Mutations in a minibinder against ATP synthase subunit delta

The target was ATP synthase subunit delta from Candidatus Kaiserbacteria.

Target sequence: MDRLITTYAQLMLAYAPEKVRASMEKRGHGKLWKRTLRKALLLAGKSTARTEPVVILARESDKQKHAENIAKSGGAEARVAIDASIVGGFILQKGFSRIDRSYKTALHTLYKKVTA

Starting binder sequence: MSEKSKELIAAAILSVEPELKEMGIDAEEFAKDFIDYYEKSSSGEHAKEAENYLDILAIIVEKLLQ

Here is the predicted structure of the unmutated complex.
């Protein structure tokens, strides 16, 4: 329940509130509107970091290697964070959107395919 | 890390090159980055993670080449 309200509130940070409300009402969740709006206002006051784009790289030198693909994905102005565990490639995180082009994910995707 | 081990890891990754290509991943770049990660991680706090990735790679190769 709290996850549902938080999900709608996060959507209100990214999209027009009236569109989120219409979607909530279509799904039978209209009674959650006031709680969702309150949560969205609280998140908006605290969460400038959540709207800032972040690109995750395995190493600093990978920024130049992937610069064109990062920019095409909308991350040209993204803050860089280093996480060696992704092995290579990049992960772009923009608000609630995540584009994962990491080699860690490729490895796990192949593993799931061969073990399903 | 021995040069033989690097050679074997690279060969294993290149053996699944068609599958990596379907994901838009260059197998030689993958191999280079995997070896770099493994060398830097195998003796630190991420050593279990590095060994797990190697085990996963070995399983992938075994299943795809059968």
């Amino acid at each position: 329940m709290d996850r549902l309200i938080t999900t709608y509130a996060q959507l209100m940070l990214a999209y027009a509130p009236e569109k989120v409300r219409a979607s909530m009402e279509k799904r039978g969740h209209g009674k959650l509107w006031k709680r969702t709006l309150r949560k969205a206002l609280l998140l908006a006051g605290k969460s400038t970091a959540r709207t800032e784009p972040v690109v995750i790289l395995a190493r600093e030198s990978d920024k130049q290697k992937h610069a064109e693909n990062i920019a095409k994905s909308g991350g040209a102005e993204a803050r860089v964070a280093i996480d060696a565990s992704i092995v290579g490639g990049f992960i772009l995180q923009k608000g609630f959107s995540r584009i994962d082009r990491s080699y860690k994910t490729a490895l796990h995707t192949l593993y799931k395919k061969v073990t399903a | 890390m021995s040069e033989k081990s690097k050679e074997l890891i690279a060969a294993a990754i290149l053996s699944v090159e068609p599958e990596l290509k379907e994901m838009g991943i260059d197998a030689e770049e993958f191999a280079k980055d995997f070896i770099d990660y493994y060398e830097k991680s195998s003796s630190g706090e991420h050593a279990k993670e590095a060994e797990n990735y190697l085990d996963i790679l070995a399983i992938i190769v075994e299943k795809l080449l059968q």

All structures and binding effects described here were computed rather than measured, and may be mistaken.

The first variant carried E49Y, and the modelled interaction got weaker. Glu49, in the binder's third helix, had rested against the target's Ser85, and tyrosine did the same. The ring gained no new partner in exchange for the lost charge, though the contacts gave no clear reason for the decline. The starting design remained the reference.

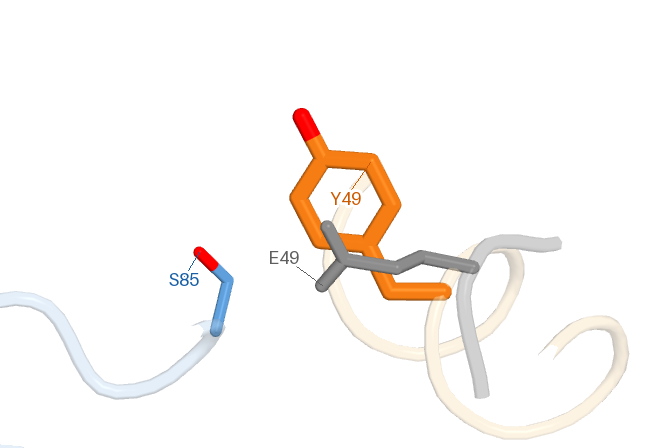
E49Y beside target Ser85, with the old side chain in gray, the new one in orange and target residues in blue. Here and below, any dashes link polar atoms that lie close in one sampled model; the text goes by what most predictions agree on, which may be fewer bonds.

F30M, in the second helix, left the predicted binding about the same. Both phenylalanine and methionine packed against the target's Tyr103, suggesting that a flexible hydrophobic chain could stand in for the ring. Phe30 was kept.

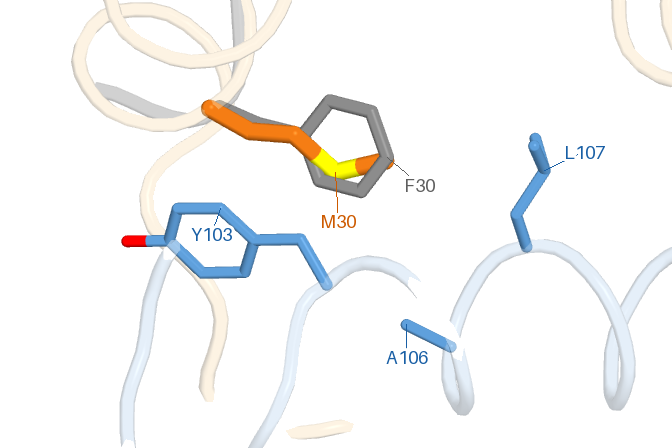
F30M with target Tyr103, Ala106 and Leu107.

Y37Q was strongly disfavored by the calculation. Tyr37, further along the second helix, had covered the target's Ala84, Ser85 and Val87. With glutamine, the binder could not be placed reliably. A smaller, polar side chain probably could not replace the broad ring on this largely nonpolar patch.

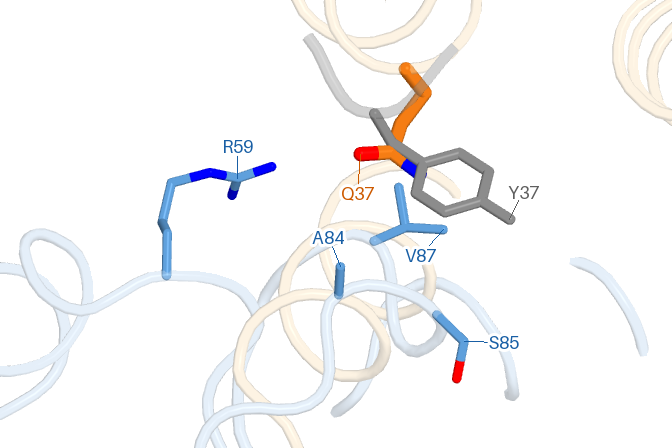
Y37Q, laid onto the earlier design's pose, with target Arg59, Ala84, Ser85 and Val87.

The next variant combined E49K and Y53V in the third helix and weakened the modelled interaction. Glu49 had touched the target's Ser85, while Tyr53 had hydrogen-bonded to that residue's backbone and packed against target Val87, Lys104 and Leu107. No dependable pose emerged. The charge reversal or the short valine could have been responsible, and the two effects could not be separated.

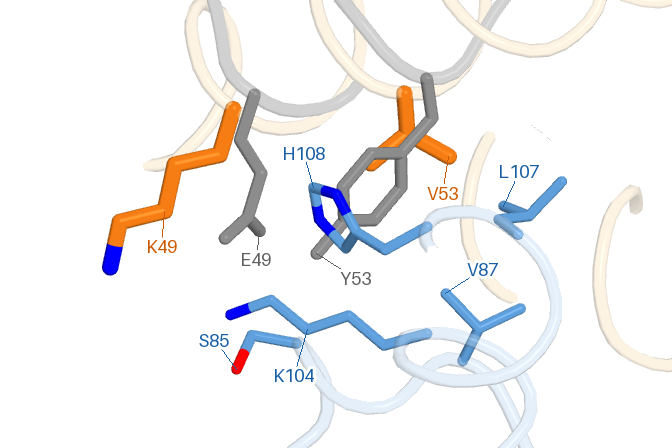
E49K and Y53V with target Ser85, Val87, Lys104, Leu107 and His108.

Y53W on its own was also disfavored, and again the binder's placement was uncertain. Tryptophan is aromatic, but it is bulkier than tyrosine and lacks the hydroxyl. It may have fitted poorly into the space between the target's Ser85 and Leu107.

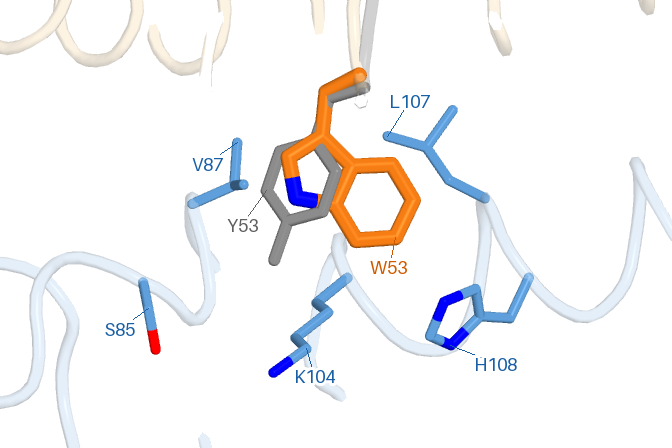
Y53W with target Ser85, Val87, Lys104, Leu107 and His108.

With V16I, the modelled interaction got stronger. Val16, in the first helix, had made no consistent contact with the target, whereas isoleucine just grazed the target's Leu110. The extra carbon may have filled out the hydrophobic edge of the interface, although so light a contact was only a partial explanation. This variant became the reference.

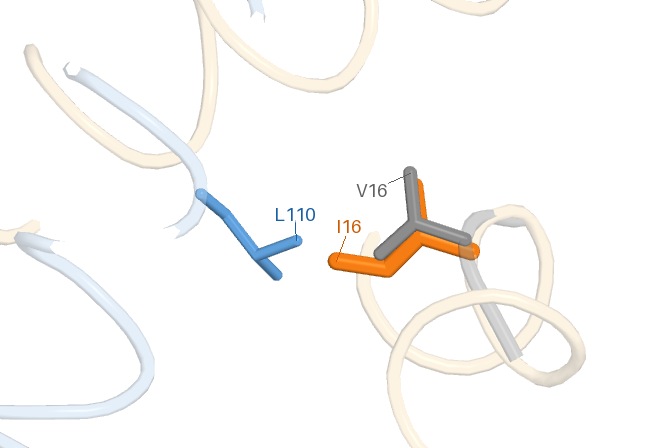
V16I beside target Leu110.

D33T made the predicted interaction much weaker. Asp33, in the second helix, had formed salt bridges with the target's Arg59 and Lys65, made a backbone hydrogen bond to Arg59, and packed against Arg59, Gly88 and Tyr103. It also lay near the target's like-charged Asp62. Threonine gave no trustworthy pose. It removed the charge, but it also branches close to the backbone, which can strain a helix or crowd a tight site, so the lost salt bridges were not necessarily the cause.

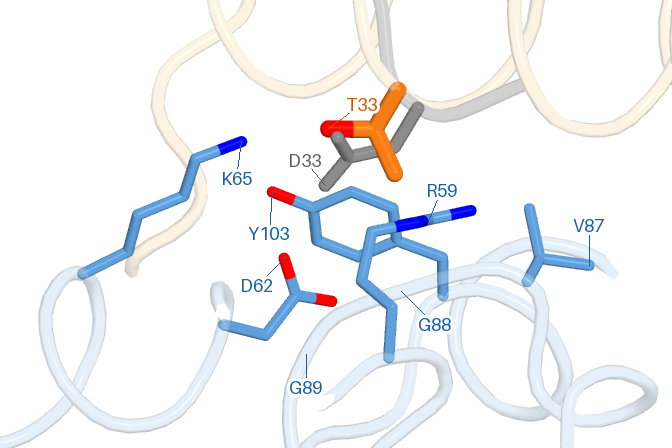
D33T with target Arg59, Asp62, Lys65, Val87, Gly88, Gly89 and Tyr103.

The calculation was indifferent to E29A. Glu29, a turn earlier in the same helix, had formed a salt bridge with the target's Lys65, while alanine only brushed the target's Tyr103. The bridge apparently contributed little in that geometry, as is common for long, mobile side chains near solvent. The reference kept Glu29.

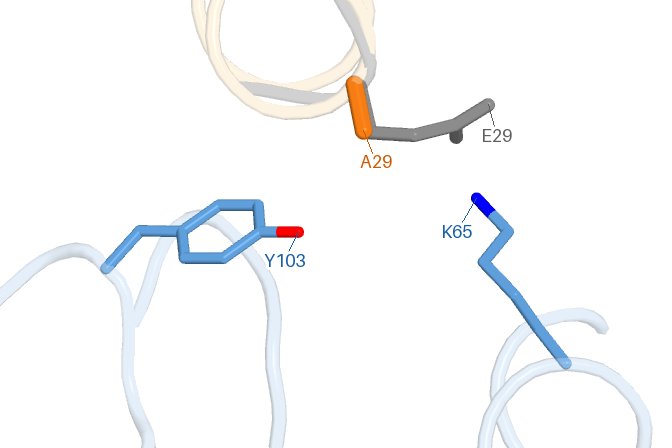
E29A with target Lys65 and Tyr103.

K63E produced no appreciable change in the modelled interaction and was not adopted. Near the end of the third helix, lysine and glutamate both leaned on the target's Val114. The contact probably relied on the nonpolar stem that the two share, making the charge at the tip unimportant.

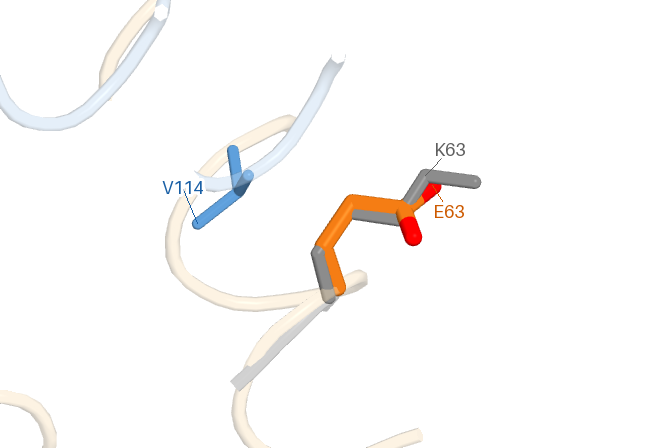
K63E beside target Val114.

The modelled interaction weakened with I60F. Ile60, in the third helix, had nestled against the target's Leu107, Leu110 and Tyr111. Phenylalanine kept Leu110 and reached Val114, but lost Leu107 and Tyr111. The binder's Ile59 also came away from Tyr111, and its Leu64 from Val114. The larger ring seemed to prop the helices apart.

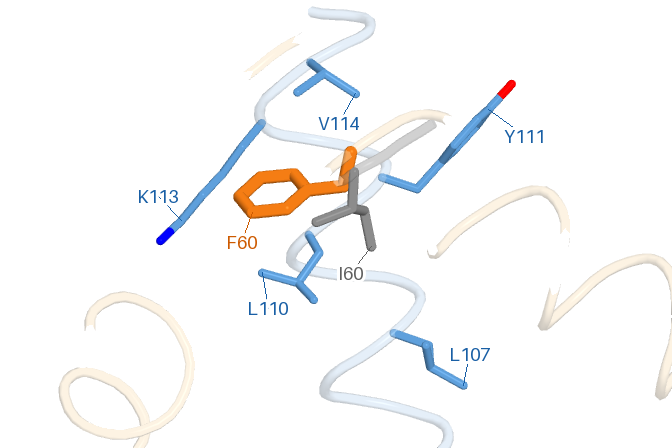
I60F with target Leu107, Leu110, Tyr111, Lys113 and Val114.

E29Y was neither favored nor disfavored. Tyrosine packed against the target's Lys65 in place of the glutamate's salt bridge. As with alanine, giving up that bridge carried no evident cost, and the added bulk brought no benefit, so the reference stood.

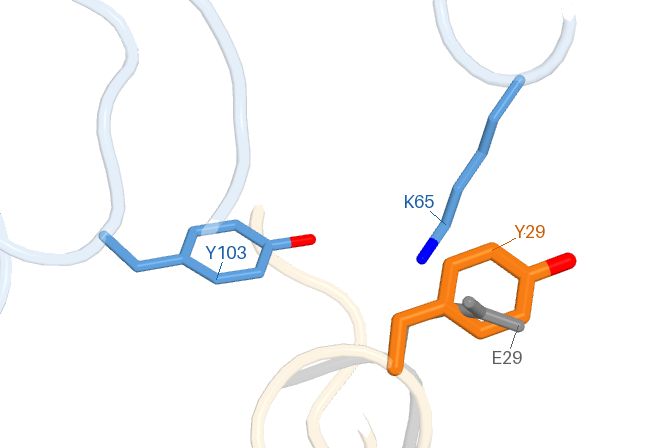
E29Y with target Lys65 and Tyr103.

Together, I25V and F30Y left the predicted binding essentially level. At position 25, in the loop between the first two helices, valine preserved the packing on the target's Tyr103. Tyr30 also stayed on Tyr103 and added a hydrogen bond to its backbone, but lost the contact that Phe30 made with target Leu107 in the reference. Gains and losses may have cancelled, and neither mutation was kept.

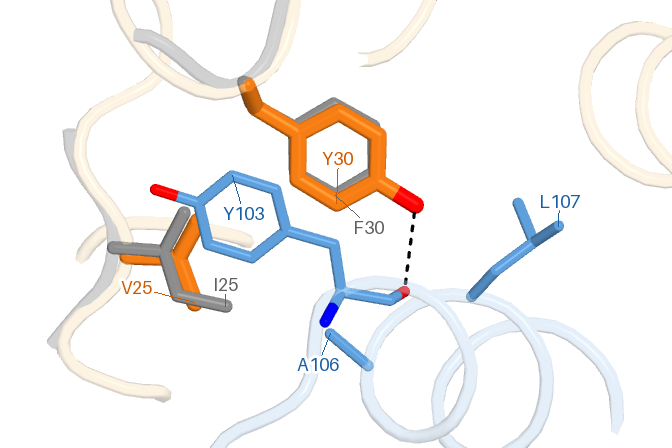
I25V and F30Y with target Tyr103, Ala106 and Leu107.

Y53Q made little difference to the calculation. Glutamine gave up the tyrosine's packing and its hydrogen bond to the target's Ser85 backbone, and bonded to target His108 instead. The binder's Glu49 left Ser85 for a salt bridge with target Lys104, its Leu57 met target Leu107, and its Asp33 lost touch with target Gly88. These new contacts plausibly compensated, showing that a ring was not essential here. Tyr53 nevertheless stayed in the reference.

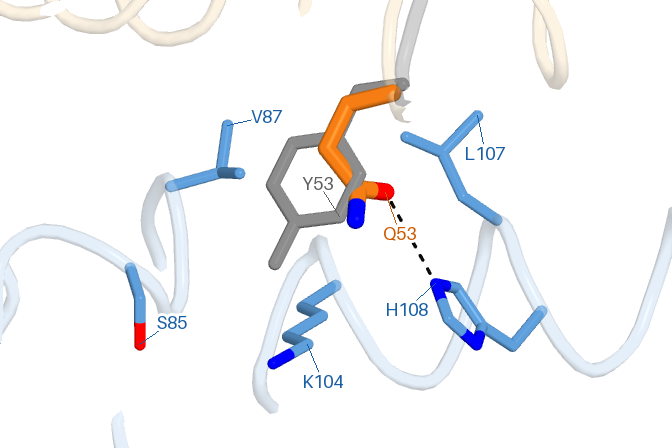
Y53Q with target Ser85, Val87, Lys104, Leu107 and His108.

The calculation heavily disfavored I60R. Isoleucine had sat among the target's Leu107, Leu110 and Tyr111, and with arginine no credible pose was found. Burying a long, charged side chain in that hydrophobic patch would probably have been costly.

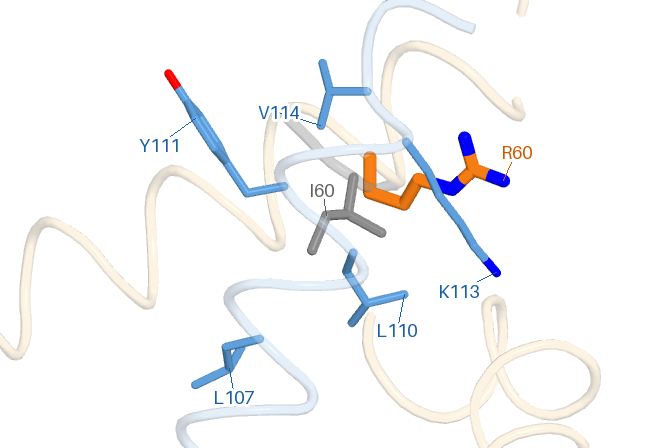
I60R with target Leu107, Leu110, Tyr111, Lys113 and Val114.

L57F gave a weaker modelled interaction. Leu57, in the third helix, had no persistent target contact in the reference. Phenylalanine reached the target's Leu107, but the binder's Asp33 lost its packing on target Gly88. The added bulk may have shifted the binder, making one contact at the expense of the wider fit.

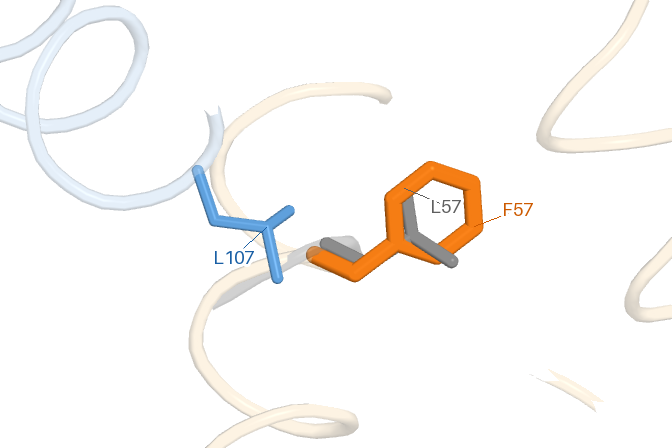
L57F beside target Leu107.

E29D made the modelled interaction much stronger. Aspartate kept the salt bridge to the target's Lys65, and also packed against Lys65 and Tyr103 and hydrogen-bonded to Tyr103. Since alanine and tyrosine had merely matched glutamate, the gain likely came from placement: the shorter chain held its carboxylate where it could engage both target residues. The new reference carried V16I and E29D.

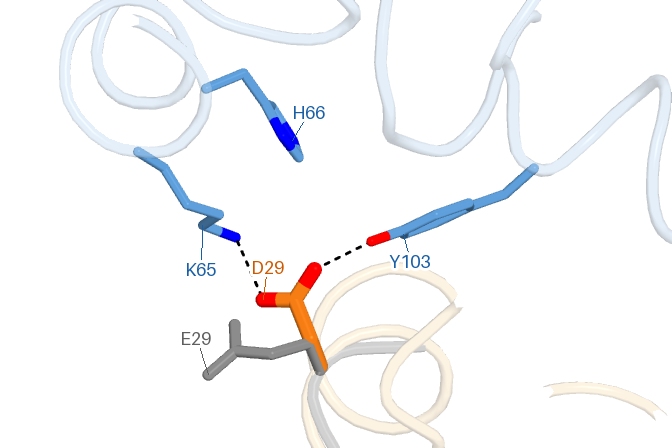
E29D with target Lys65, His66 and Tyr103.

I60T was disfavored by the calculation. Threonine touched the target's Leu110 and Val114 but lost the isoleucine's contacts with Leu107 and Tyr111. Elsewhere, the binder's Tyr53 and Ile56 met target His108 and its Leu57 met target Leu107, evidently without making up the loss. With the phenylalanine and arginine results, this suggested that the site needed both the shape and the nonpolar character of isoleucine.

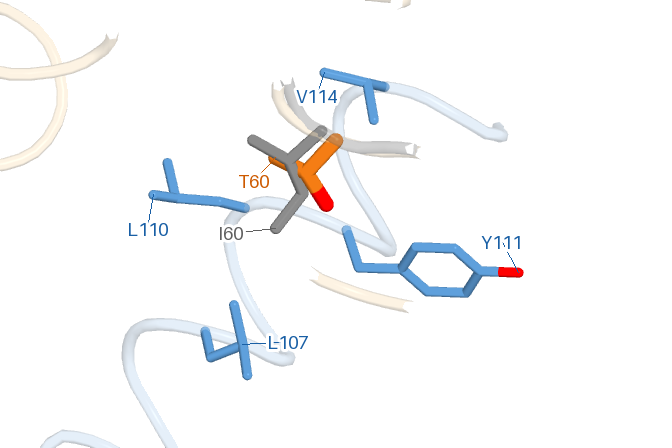
I60T with target Leu107, Leu110, Tyr111 and Val114.

Pairing H46Y with K48R weakened the predicted interaction. Position 46 lay in the loop before the third helix and position 48 near the start of that helix. Neither held a regular target contact before or after mutation, so the contacts did not explain the result.

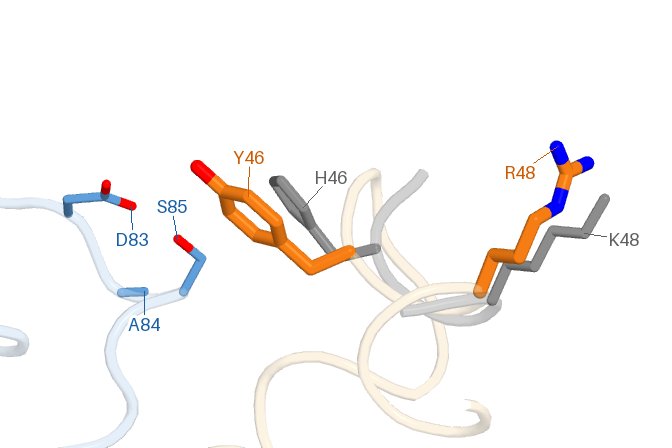
H46Y and K48R with target Asp83, Ala84 and Ser85.

The combination of D33S and E62K was favored by the calculation and became the reference. Ser33 kept the backbone hydrogen bond to the target's Arg59 and the packing on Tyr103. It gave up the salt bridges to Arg59 and Lys65 and the packing on Arg59 and Gly88, but also removed a negative charge from beside target Asp62. The binder's Asp36 now packed against Arg59. Position 62, in the binder's third helix, had no lasting target contact as either glutamate or lysine. Relief of repulsion may have helped, and the contrast with threonine hinted that branching mattered at position 33. However, neither mutation was tested alone, and threonine had been tried before Asp29 was present, so the credit could not be assigned.

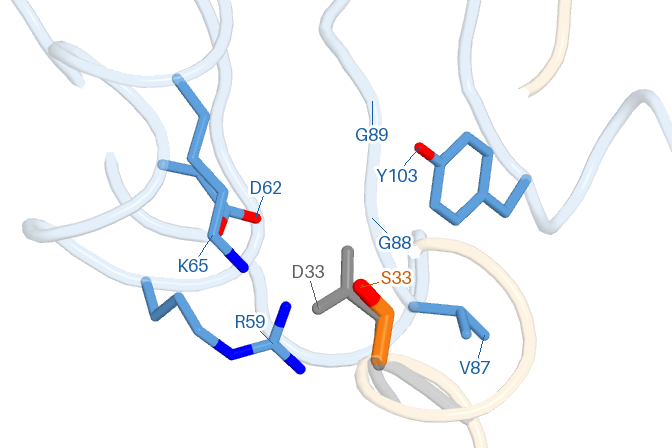
D33S with target Arg59, Asp62, Lys65, Val87, Gly88, Gly89 and Tyr103.

The best design overall carried V16I, E29D, D33S and E62K. Its modelled interaction was much stronger than that of the starting design, and its interface was predicted with confidence.

Final binder sequence: MSEKSKELIAAAILSIEPELKEMGIDAEDFAKSFIDYYEKSSSGEHAKEAENYLDILAIIVKKLLQ

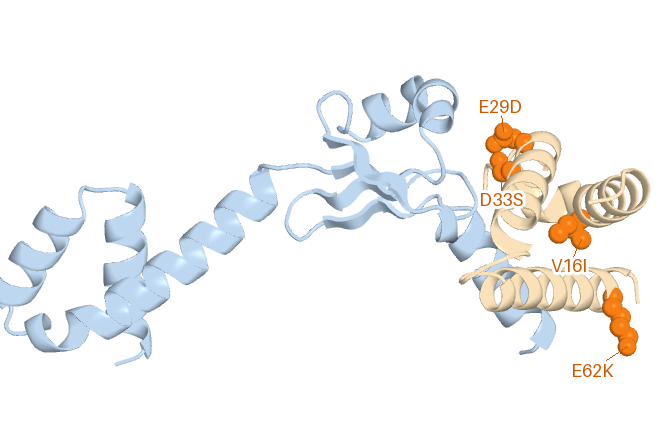
The final complex, with the target in pale blue, the binder in pale orange and the side chains that differ from the start as orange spheres.

Overall, the predictions favored a closely fitted hydrophobic surface against the target's Leu107, Leu110, Tyr111 and Val114. Isoleucine suited binder position 60 better than any replacement tried, flanked by Ile56, Ile59 and Leu64, and it also improved on valine at position 16. Tyrosine at binder position 37 was preferred over the target's Ala84, Ser85 and Val87. Position 53 accepted tyrosine or a hydrogen-bonding glutamine, position 30 accepted phenylalanine or methionine against target Tyr103, and position 63 took either charge.

On the polar side, the predictions favored a short acidic residue at binder position 29, linking the target's Lys65 and Tyr103, while the binder's Asp36 paired with target Arg59. Position 33 took aspartate or, alongside Asp29 and Lys62, serine. The choices to avoid, by these calculations, were threonine at 33, glutamine at 37, tyrosine at 49, large rings such as tryptophan at 53 or phenylalanine at 57, and bulky, polar or charged side chains at 60.